# Mutational analysis of a minibinder against a Mesorhizobium LprI-like domain

The target is the lysozyme inhibitor LprI-like N-terminal domain-containing protein from an unclassified Mesorhizobium.

Target sequence: MRLLFVSASLAVMAAASTAQAQECDRNDDSQQMMNICAGEDYQAADAKLNQAYKDLIGRNDDKGRKLLQVAQRAWIAFRDTECAYTTTDSEGGSIHPMEVSQCLTELTDQRIKQLTAGANCREGDASCASPDEDGDLNNELQ

Starting minibinder sequence: SVEAVRRELLGNPPPGQGGKYMDENGEPTPEAREYLAEQLAAGVITEEEEAELYAKMQYQYEKWKAYRERQRERR

All structures and outcomes described here are computed, and none has been confirmed by experiment.

## Round 1: Lys56Glu

Lys56, in the binder's third helix, forms a salt bridge with the target's Asp89. There is reason to expect that Lys56Glu makes binding weaker. The variant cannot be placed reliably on the target, probably because an attractive charge pair becomes a repulsive one. The starting sequence remains the working design.

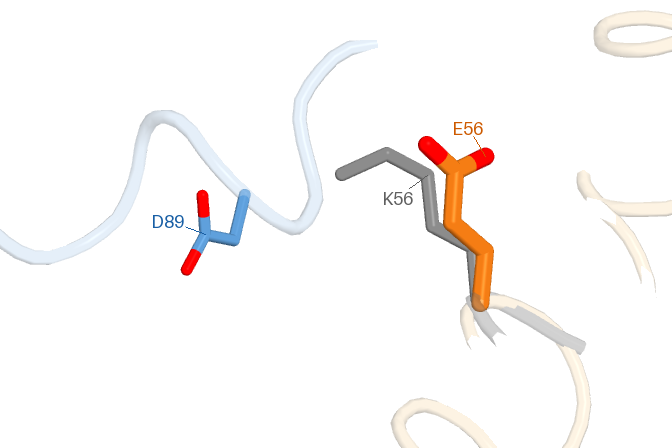
Lys56Glu beside target Asp89, with the old side chain in gray, the new one in orange and the target in blue. The close-ups each come from a single predicted structure, whose polar contacts are dashed; a bond that most other predictions lack is treated as absent in the text.

## Round 2: Pro15Gly

Pro15 lies in the loop after the binder's first helix and has no lasting contact with the target. Introducing Pro15Gly should make binding tighter, and it enters the working design.

Gly15 makes no steady contact either, but neighbouring Pro14 now rests against the target's Ile95. Binder Lys56 loses its salt bridge, and Arg6 its hydrogen bond to the backbone of target Glu91. A more flexible loop may settle more easily, although the contacts alone do not explain the gain.

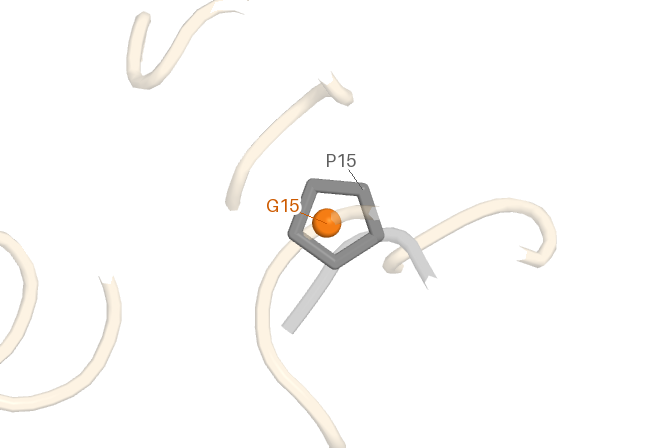
Pro15Gly, with no target residue near enough to draw.

## Round 3: Pro14Leu

In the same loop, Pro14 leans on the target's Ile95. Applied to this binder, Pro14Leu is predicted to be roughly neutral for binding, and it is not retained. Leu14 forms a backbone hydrogen bond with target Gln31, while binder Pro13 meets target Gln32. The loop seems to exchange one set of contacts for another of similar value.

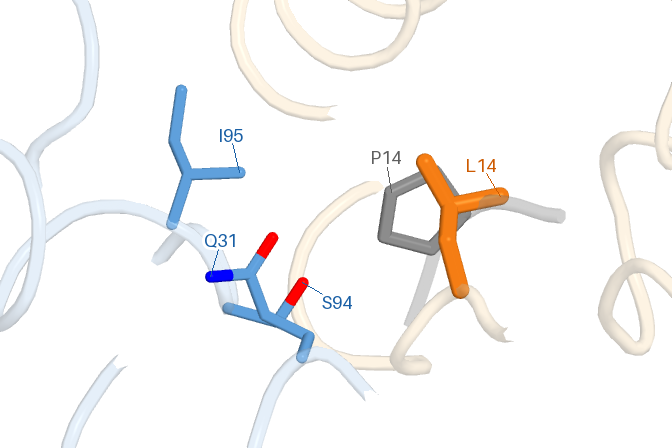
Pro14Leu with target Gln31, Ser94 and Ile95.

## Round 4: Lys63Ile

Lys63, in the third helix, lies against the target's Ile95 and Glu99. When evaluated, Lys63Ile greatly hurts predicted binding and is discarded. No dependable arrangement of the complex emerges. Lysine offers a flexible hydrocarbon stem to the isoleucine and a positive tip near the glutamate, a combination that a short, branched, uncharged residue presumably cannot replace.

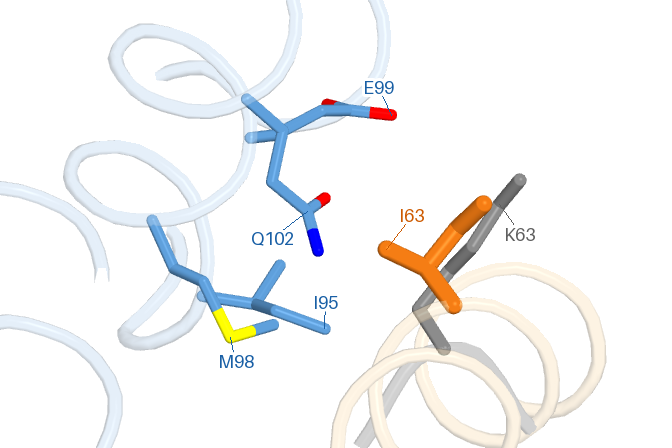
Lys63Ile with target Ile95, Met98, Glu99 and Gln102.

## Round 5: Lys63Pro and Tyr67Trp

Lys63Pro alters the same contact with target Ile95 and Glu99. One helical turn away, Tyr67Trp replaces a ring that sits against target Met34, Ala38, Met98 and Gln102 and hydrogen-bonds to the Ala38 backbone. This binder is predicted to bind far more weakly than the working design, so neither mutation is kept.

Its position on the target is uncertain. Proline could disrupt the helix and tryptophan could crowd the tyrosine's site, but their effects cannot be separated.

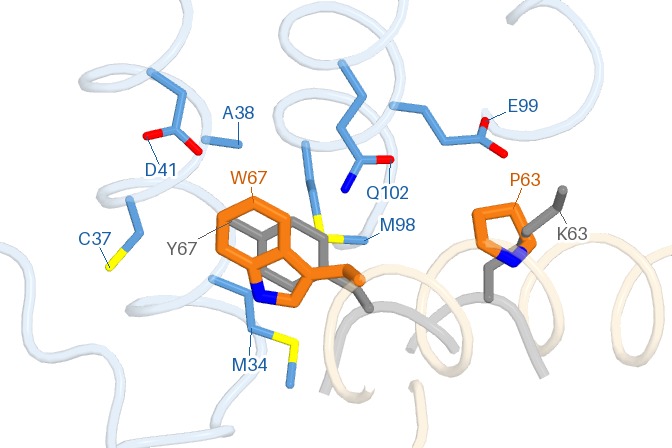
Lys63Pro and Tyr67Trp with target Met34, Cys37, Ala38, Asp41, Met98, Glu99 and Gln102.

## Round 6: Leu10Pro

Leu10, near the end of the first helix, shares a backbone hydrogen bond with the target's Ser94. There is reason to expect much weaker binding with Leu10Pro, which is dropped. The variant finds no well-defined binding mode. Proline lacks an amide hydrogen and restricts the backbone, so it plausibly distorts the segment that meets the target's loop.

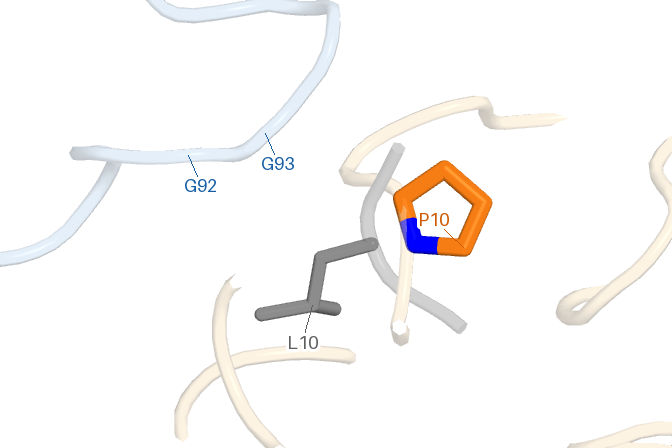
Leu10Pro with target Gly92 and Gly93.

## Round 7: Gly11Ser and Trp64Tyr

Gly11, in the first helix, only grazes the target's Gly92, Gly93 and Ser94. Trp64, in the third, contacts target Met34 and hydrogen-bonds to the Asp29 backbone. Adding Gly11Ser and Trp64Tyr should weaken binding considerably, and both are set aside.

The complex is no longer modelled with confidence. Serine may obstruct a close backbone approach, or tyrosine may fail to reproduce the indole's shape and hydrogen bond; either or both could be responsible.

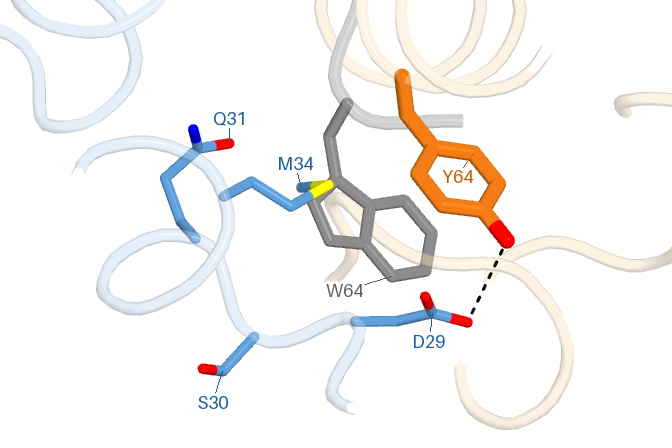
Trp64Tyr with target Asp29, Ser30, Gln31 and Met34.

## Round 8: Tyr59Arg and Lys65Ala

Both positions are in the third helix, where Tyr59 hydrogen-bonds to the target's Glu99 and Lys65 has no stable partner on the target. Applied together, Tyr59Arg and Lys65Ala are predicted to benefit binding, and both join the working design.

Neither new residue holds a contact with the target, but the binder shifts. Its Leu10 now lies against target Asp89, and its Gly11 forms backbone hydrogen bonds with Ser94 and Ile95, while binder Leu10 and Gln60 give up their bonds to Ser94. The gain may come from this reseating, which cannot be assigned to either mutation alone.

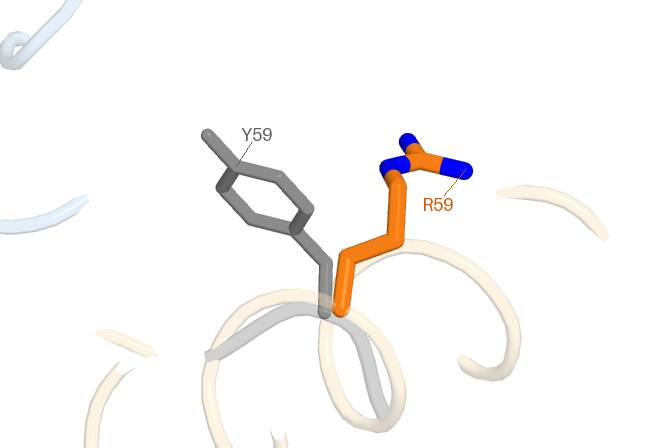
Tyr59Arg, with the old binder laid onto the new pose and no target residue near enough to draw.

## Round 9: Tyr67His

Tyr67 now nestles against the target's Met34, Ala38 and Met98, hydrogen-bonding to the Ala38 backbone and to Asp41. On evaluation, Tyr67His severely hurts modelled binding and is rejected.

His67 contacts target Met98, Glu99 and Gln102 and hydrogen-bonds to Glu99. The binder moves, and its Gly11 backbone bonds disappear. Although binder Arg59 gains a salt bridge with target Asp89, the smaller ring apparently cannot span the site that tyrosine fills.

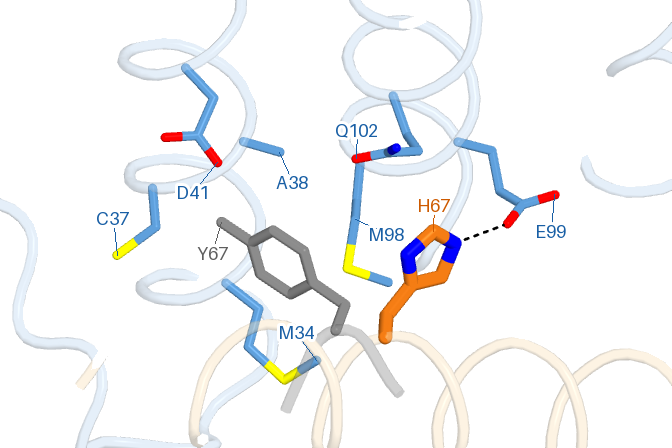
Tyr67His with target Met34, Cys37, Ala38, Asp41, Met98, Glu99 and Gln102.

## Round 10: Tyr67Asn

Tyr67Asn substitutes a small amide for the same ring, which links target Met34 and Met98 to Ala38 and Asp41. The resulting binder is expected to bind much more weakly than the working design, and tyrosine stays.

Asn67 reaches only target Met98 and Gln102. New contacts elsewhere, including a salt bridge from binder Arg68 to target Asp29, do not compensate. As with histidine, polarity seems insufficient without tyrosine's length and aromatic surface.

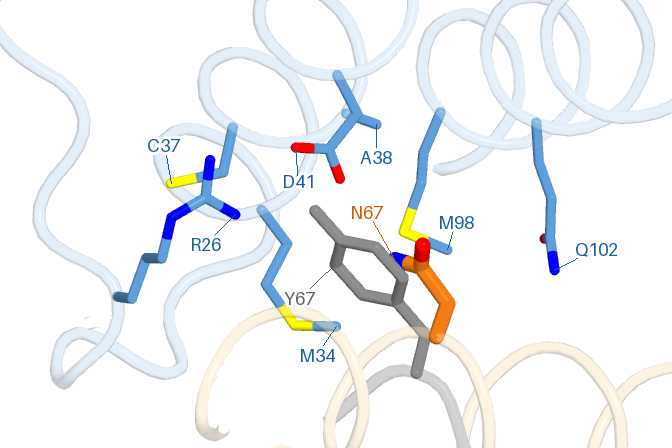
Tyr67Asn with target Arg26, Met34, Cys37, Ala38, Asp41, Met98 and Gln102.

## Round 11: Arg68Leu

Arg68, in the third helix, rests on the target's Asp29 and Met34. There is reason to expect that Arg68Leu leaves binding about the same, and it is not adopted. Leu68 touches the same residues, suggesting that arginine contributes here mainly through its aliphatic stem rather than its charge.

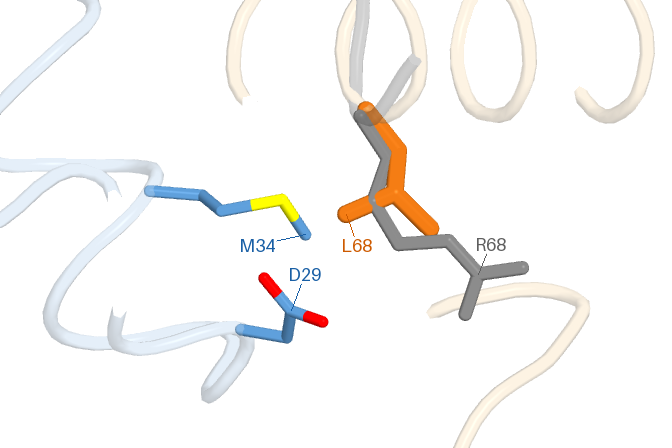
Arg68Leu with target Asp29 and Met34.

## Round 12: Arg6Glu

Arg6, in the first helix, lies against the target's Asp89. Adding Arg6Glu should make binding far weaker, so the working design is unchanged. The variant has no convincing placement. As with Lys56Glu, a carboxylate facing Asp89 is probably repelled.

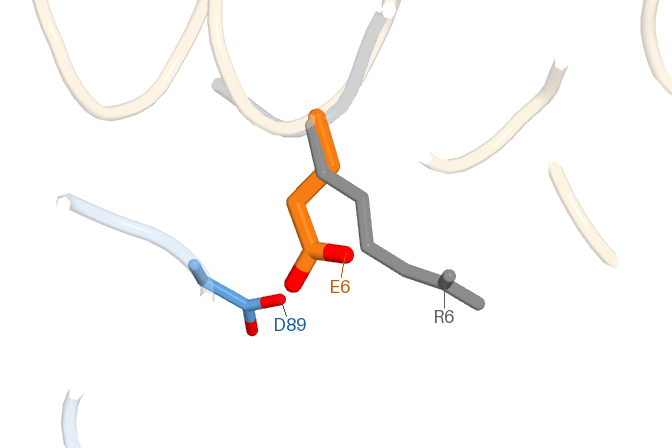
Arg6Glu with target Asp89, the variant laid onto the earlier design's pose.

## Round 13: Leu10Ile and Pro14Leu

Binder Leu10 contacts the target's Asp89, while Pro14 just brushes its Ile95. In combination, Leu10Ile and Pro14Leu are predicted to be highly detrimental to binding and are not carried forward.

No reliable complex is obtained. The earlier neutrality of Pro14Leu casts suspicion on the isoleucine, but the binder has since shifted, and this round does not isolate either mutation.

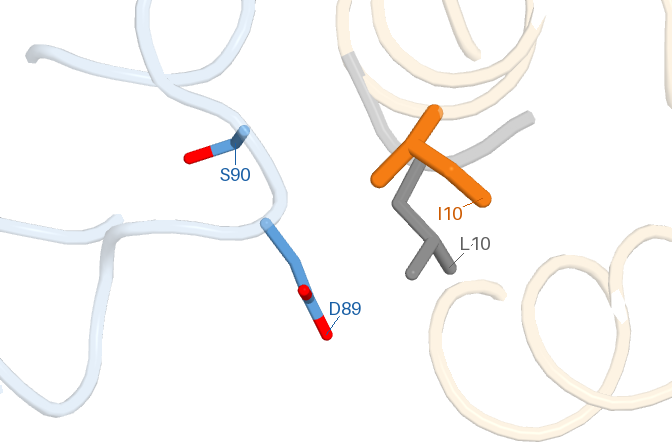
Leu10Ile with target Asp89 and Ser90.

## Round 14: Gln71Arg

Gln71, late in the third helix, touches and hydrogen-bonds to the target's Arg26. Upon evaluation, Gln71Arg helps predicted binding and becomes part of the working design.

Arg71 lies along target Cys24, Arg26 and Cys37, hydrogen-bonds to the backbones of Arg26 and Asp28, and forms a salt bridge with Asp29. Its long stem and positive, hydrogen-donating tip appear well matched to this acidic loop. Binder Arg74 also trades a like-charge approach to target Arg26 for a hydrogen bond, although binder Gly11 and Trp64 lose contacts with target Ile95.

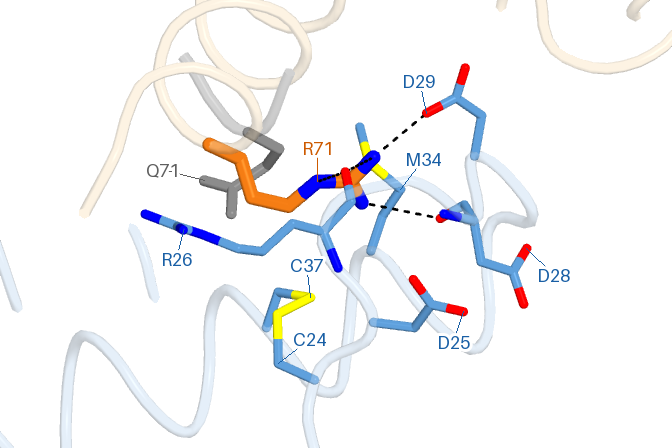
Gln71Arg with target Cys24, Asp25, Arg26, Asp28, Asp29, Met34 and Cys37.

## Round 15: Pro14Leu and Arg70Lys

Pro14 remains in marginal contact with the target's Ile95, and Arg70, in the third helix, has no consistent target contact. With Pro14Leu and Arg70Lys, the binder is predicted to bind far more weakly than the working design, and both are discarded.

Leu14 again bonds to the backbone of target Gln31, while Lys70 stays unengaged. The binder shifts, and its Arg6 and Leu10 leave target Asp89, breaking the Arg6 salt bridge. This loss may explain the result, but the responsible mutation is unresolved.

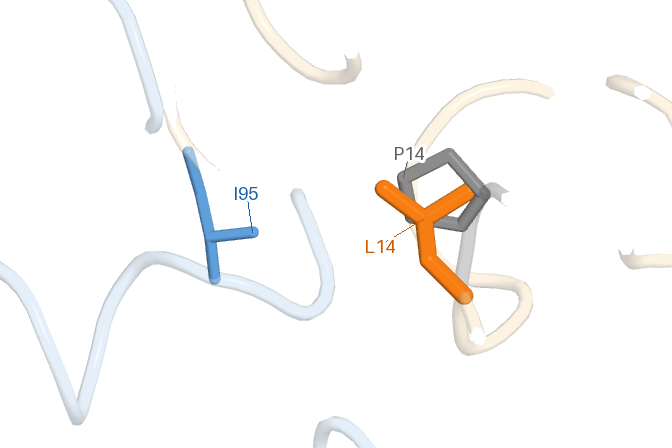
Pro14Leu with target Ile95, the old binder laid onto the new pose.

## Round 16: Leu10Ile

Here Leu10, which sits against the target's Asp89, is mutated alone. There is reason to expect that Leu10Ile makes binding much weaker, and leucine is retained. Ile10 still touches Asp89 and adds target Ser90, so the contacts do not account for the penalty. Branching close to the backbone may suit this helix end poorly.

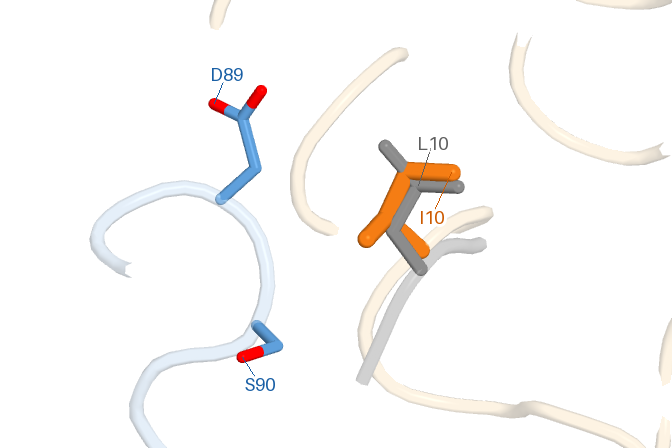
Leu10Ile with target Asp89 and Ser90.

## Round 17: Leu10Ile and Pro14Leu

This pair is now applied with Arg71 present, again replacing Leu10 beside target Asp89 and Pro14 near target Ile95. Adding it should weaken binding sharply, and it is rejected.

The binder repositions, with Ile10 touching target Gly93 and bonding to the Ser94 backbone, and Leu14 bonding to the Gln31 backbone. Binder Arg6 loses its salt bridge with Asp89, and Gly11 its bond with Ser94. Since Leu10Ile alone carries a large predicted penalty, it could suffice to explain this one.

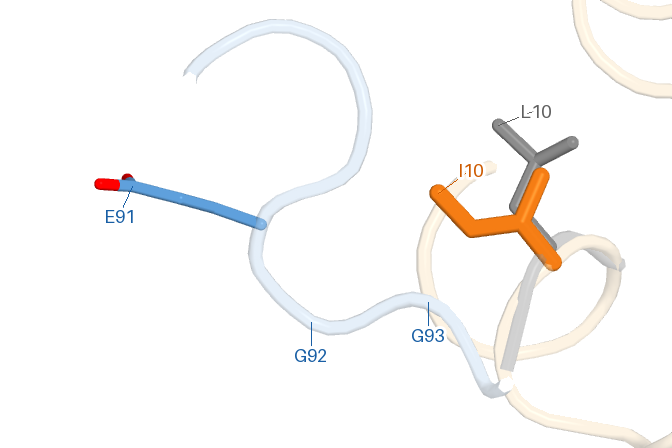
Leu10Ile with target Glu91, Gly92 and Gly93, the old binder laid onto the new pose.

## Round 18: Arg68Tyr

Arg68 still lies across the target's Asp29 and Met34. Applied to this binder, Arg68Tyr is predicted to be very detrimental to binding and is not kept. The variant cannot be positioned with any certainty. Because leucine was tolerated earlier, the bulk and rigidity of the ring are likelier causes than the lost charge.

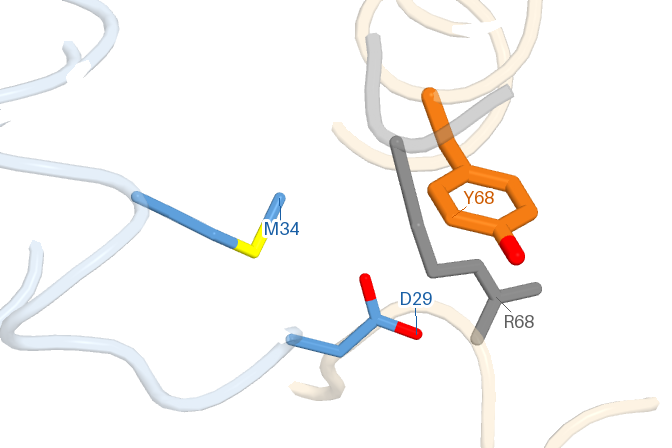
Arg68Tyr with target Asp29 and Met34.

## The final design

The best design carries Pro15Gly, Tyr59Arg, Lys65Ala and Gln71Arg. Its interface is modelled with confidence, and it is predicted to bind far better than the starting sequence.

Final sequence: SVEAVRRELLGNPPGGQGGKYMDENGEPTPEAREYLAEQLAAGVITEEEEAELYAKMQRQYEKWAAYRERRRERR

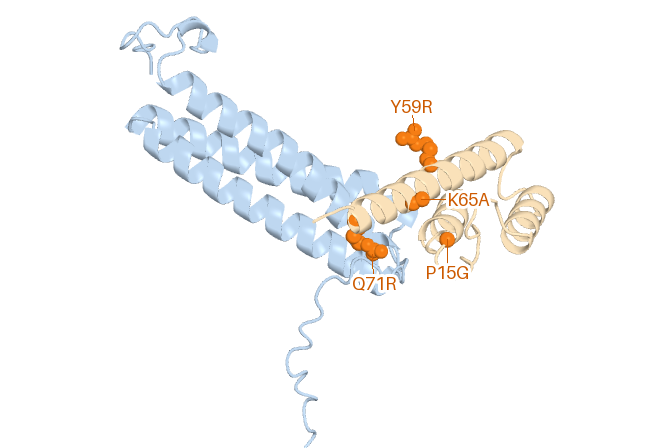
The final complex, with the target in pale blue, the binder in pale orange and side chains that differ from the start as orange spheres.

## What this target wants from a binder

The predictions favor an aromatic core against the target's helices. Binder Trp64 and Tyr67 both cover target Met34 and Met98, and Tyr67 also hydrogen-bonds to Asp41 and the backbones of Cys37 and Ala38. Smaller polar residues at position 67 fare much worse. Nearby, the models prefer lysine to isoleucine at 63 and accept arginine or leucine at 68, but not tyrosine.

On either side of this core, they favor positive charge. Binder Arg71 and Arg72 pair with target Asp29, and Arg74 with Asp41, with Arg71 also engaging the loop backbone. Binder Arg6 and Lys56 pair with target Asp89, and glutamate should be avoided at both positions.

At the end of the first helix, the predictions favor leucine at 10 over isoleucine or proline, and the best design keeps Gly11 bonded to the backbone of target Ser94. Gly15 and the Arg59 and Ala65 pair are favored without steady contacts of their own, probably because they influence how the binder sits on the target.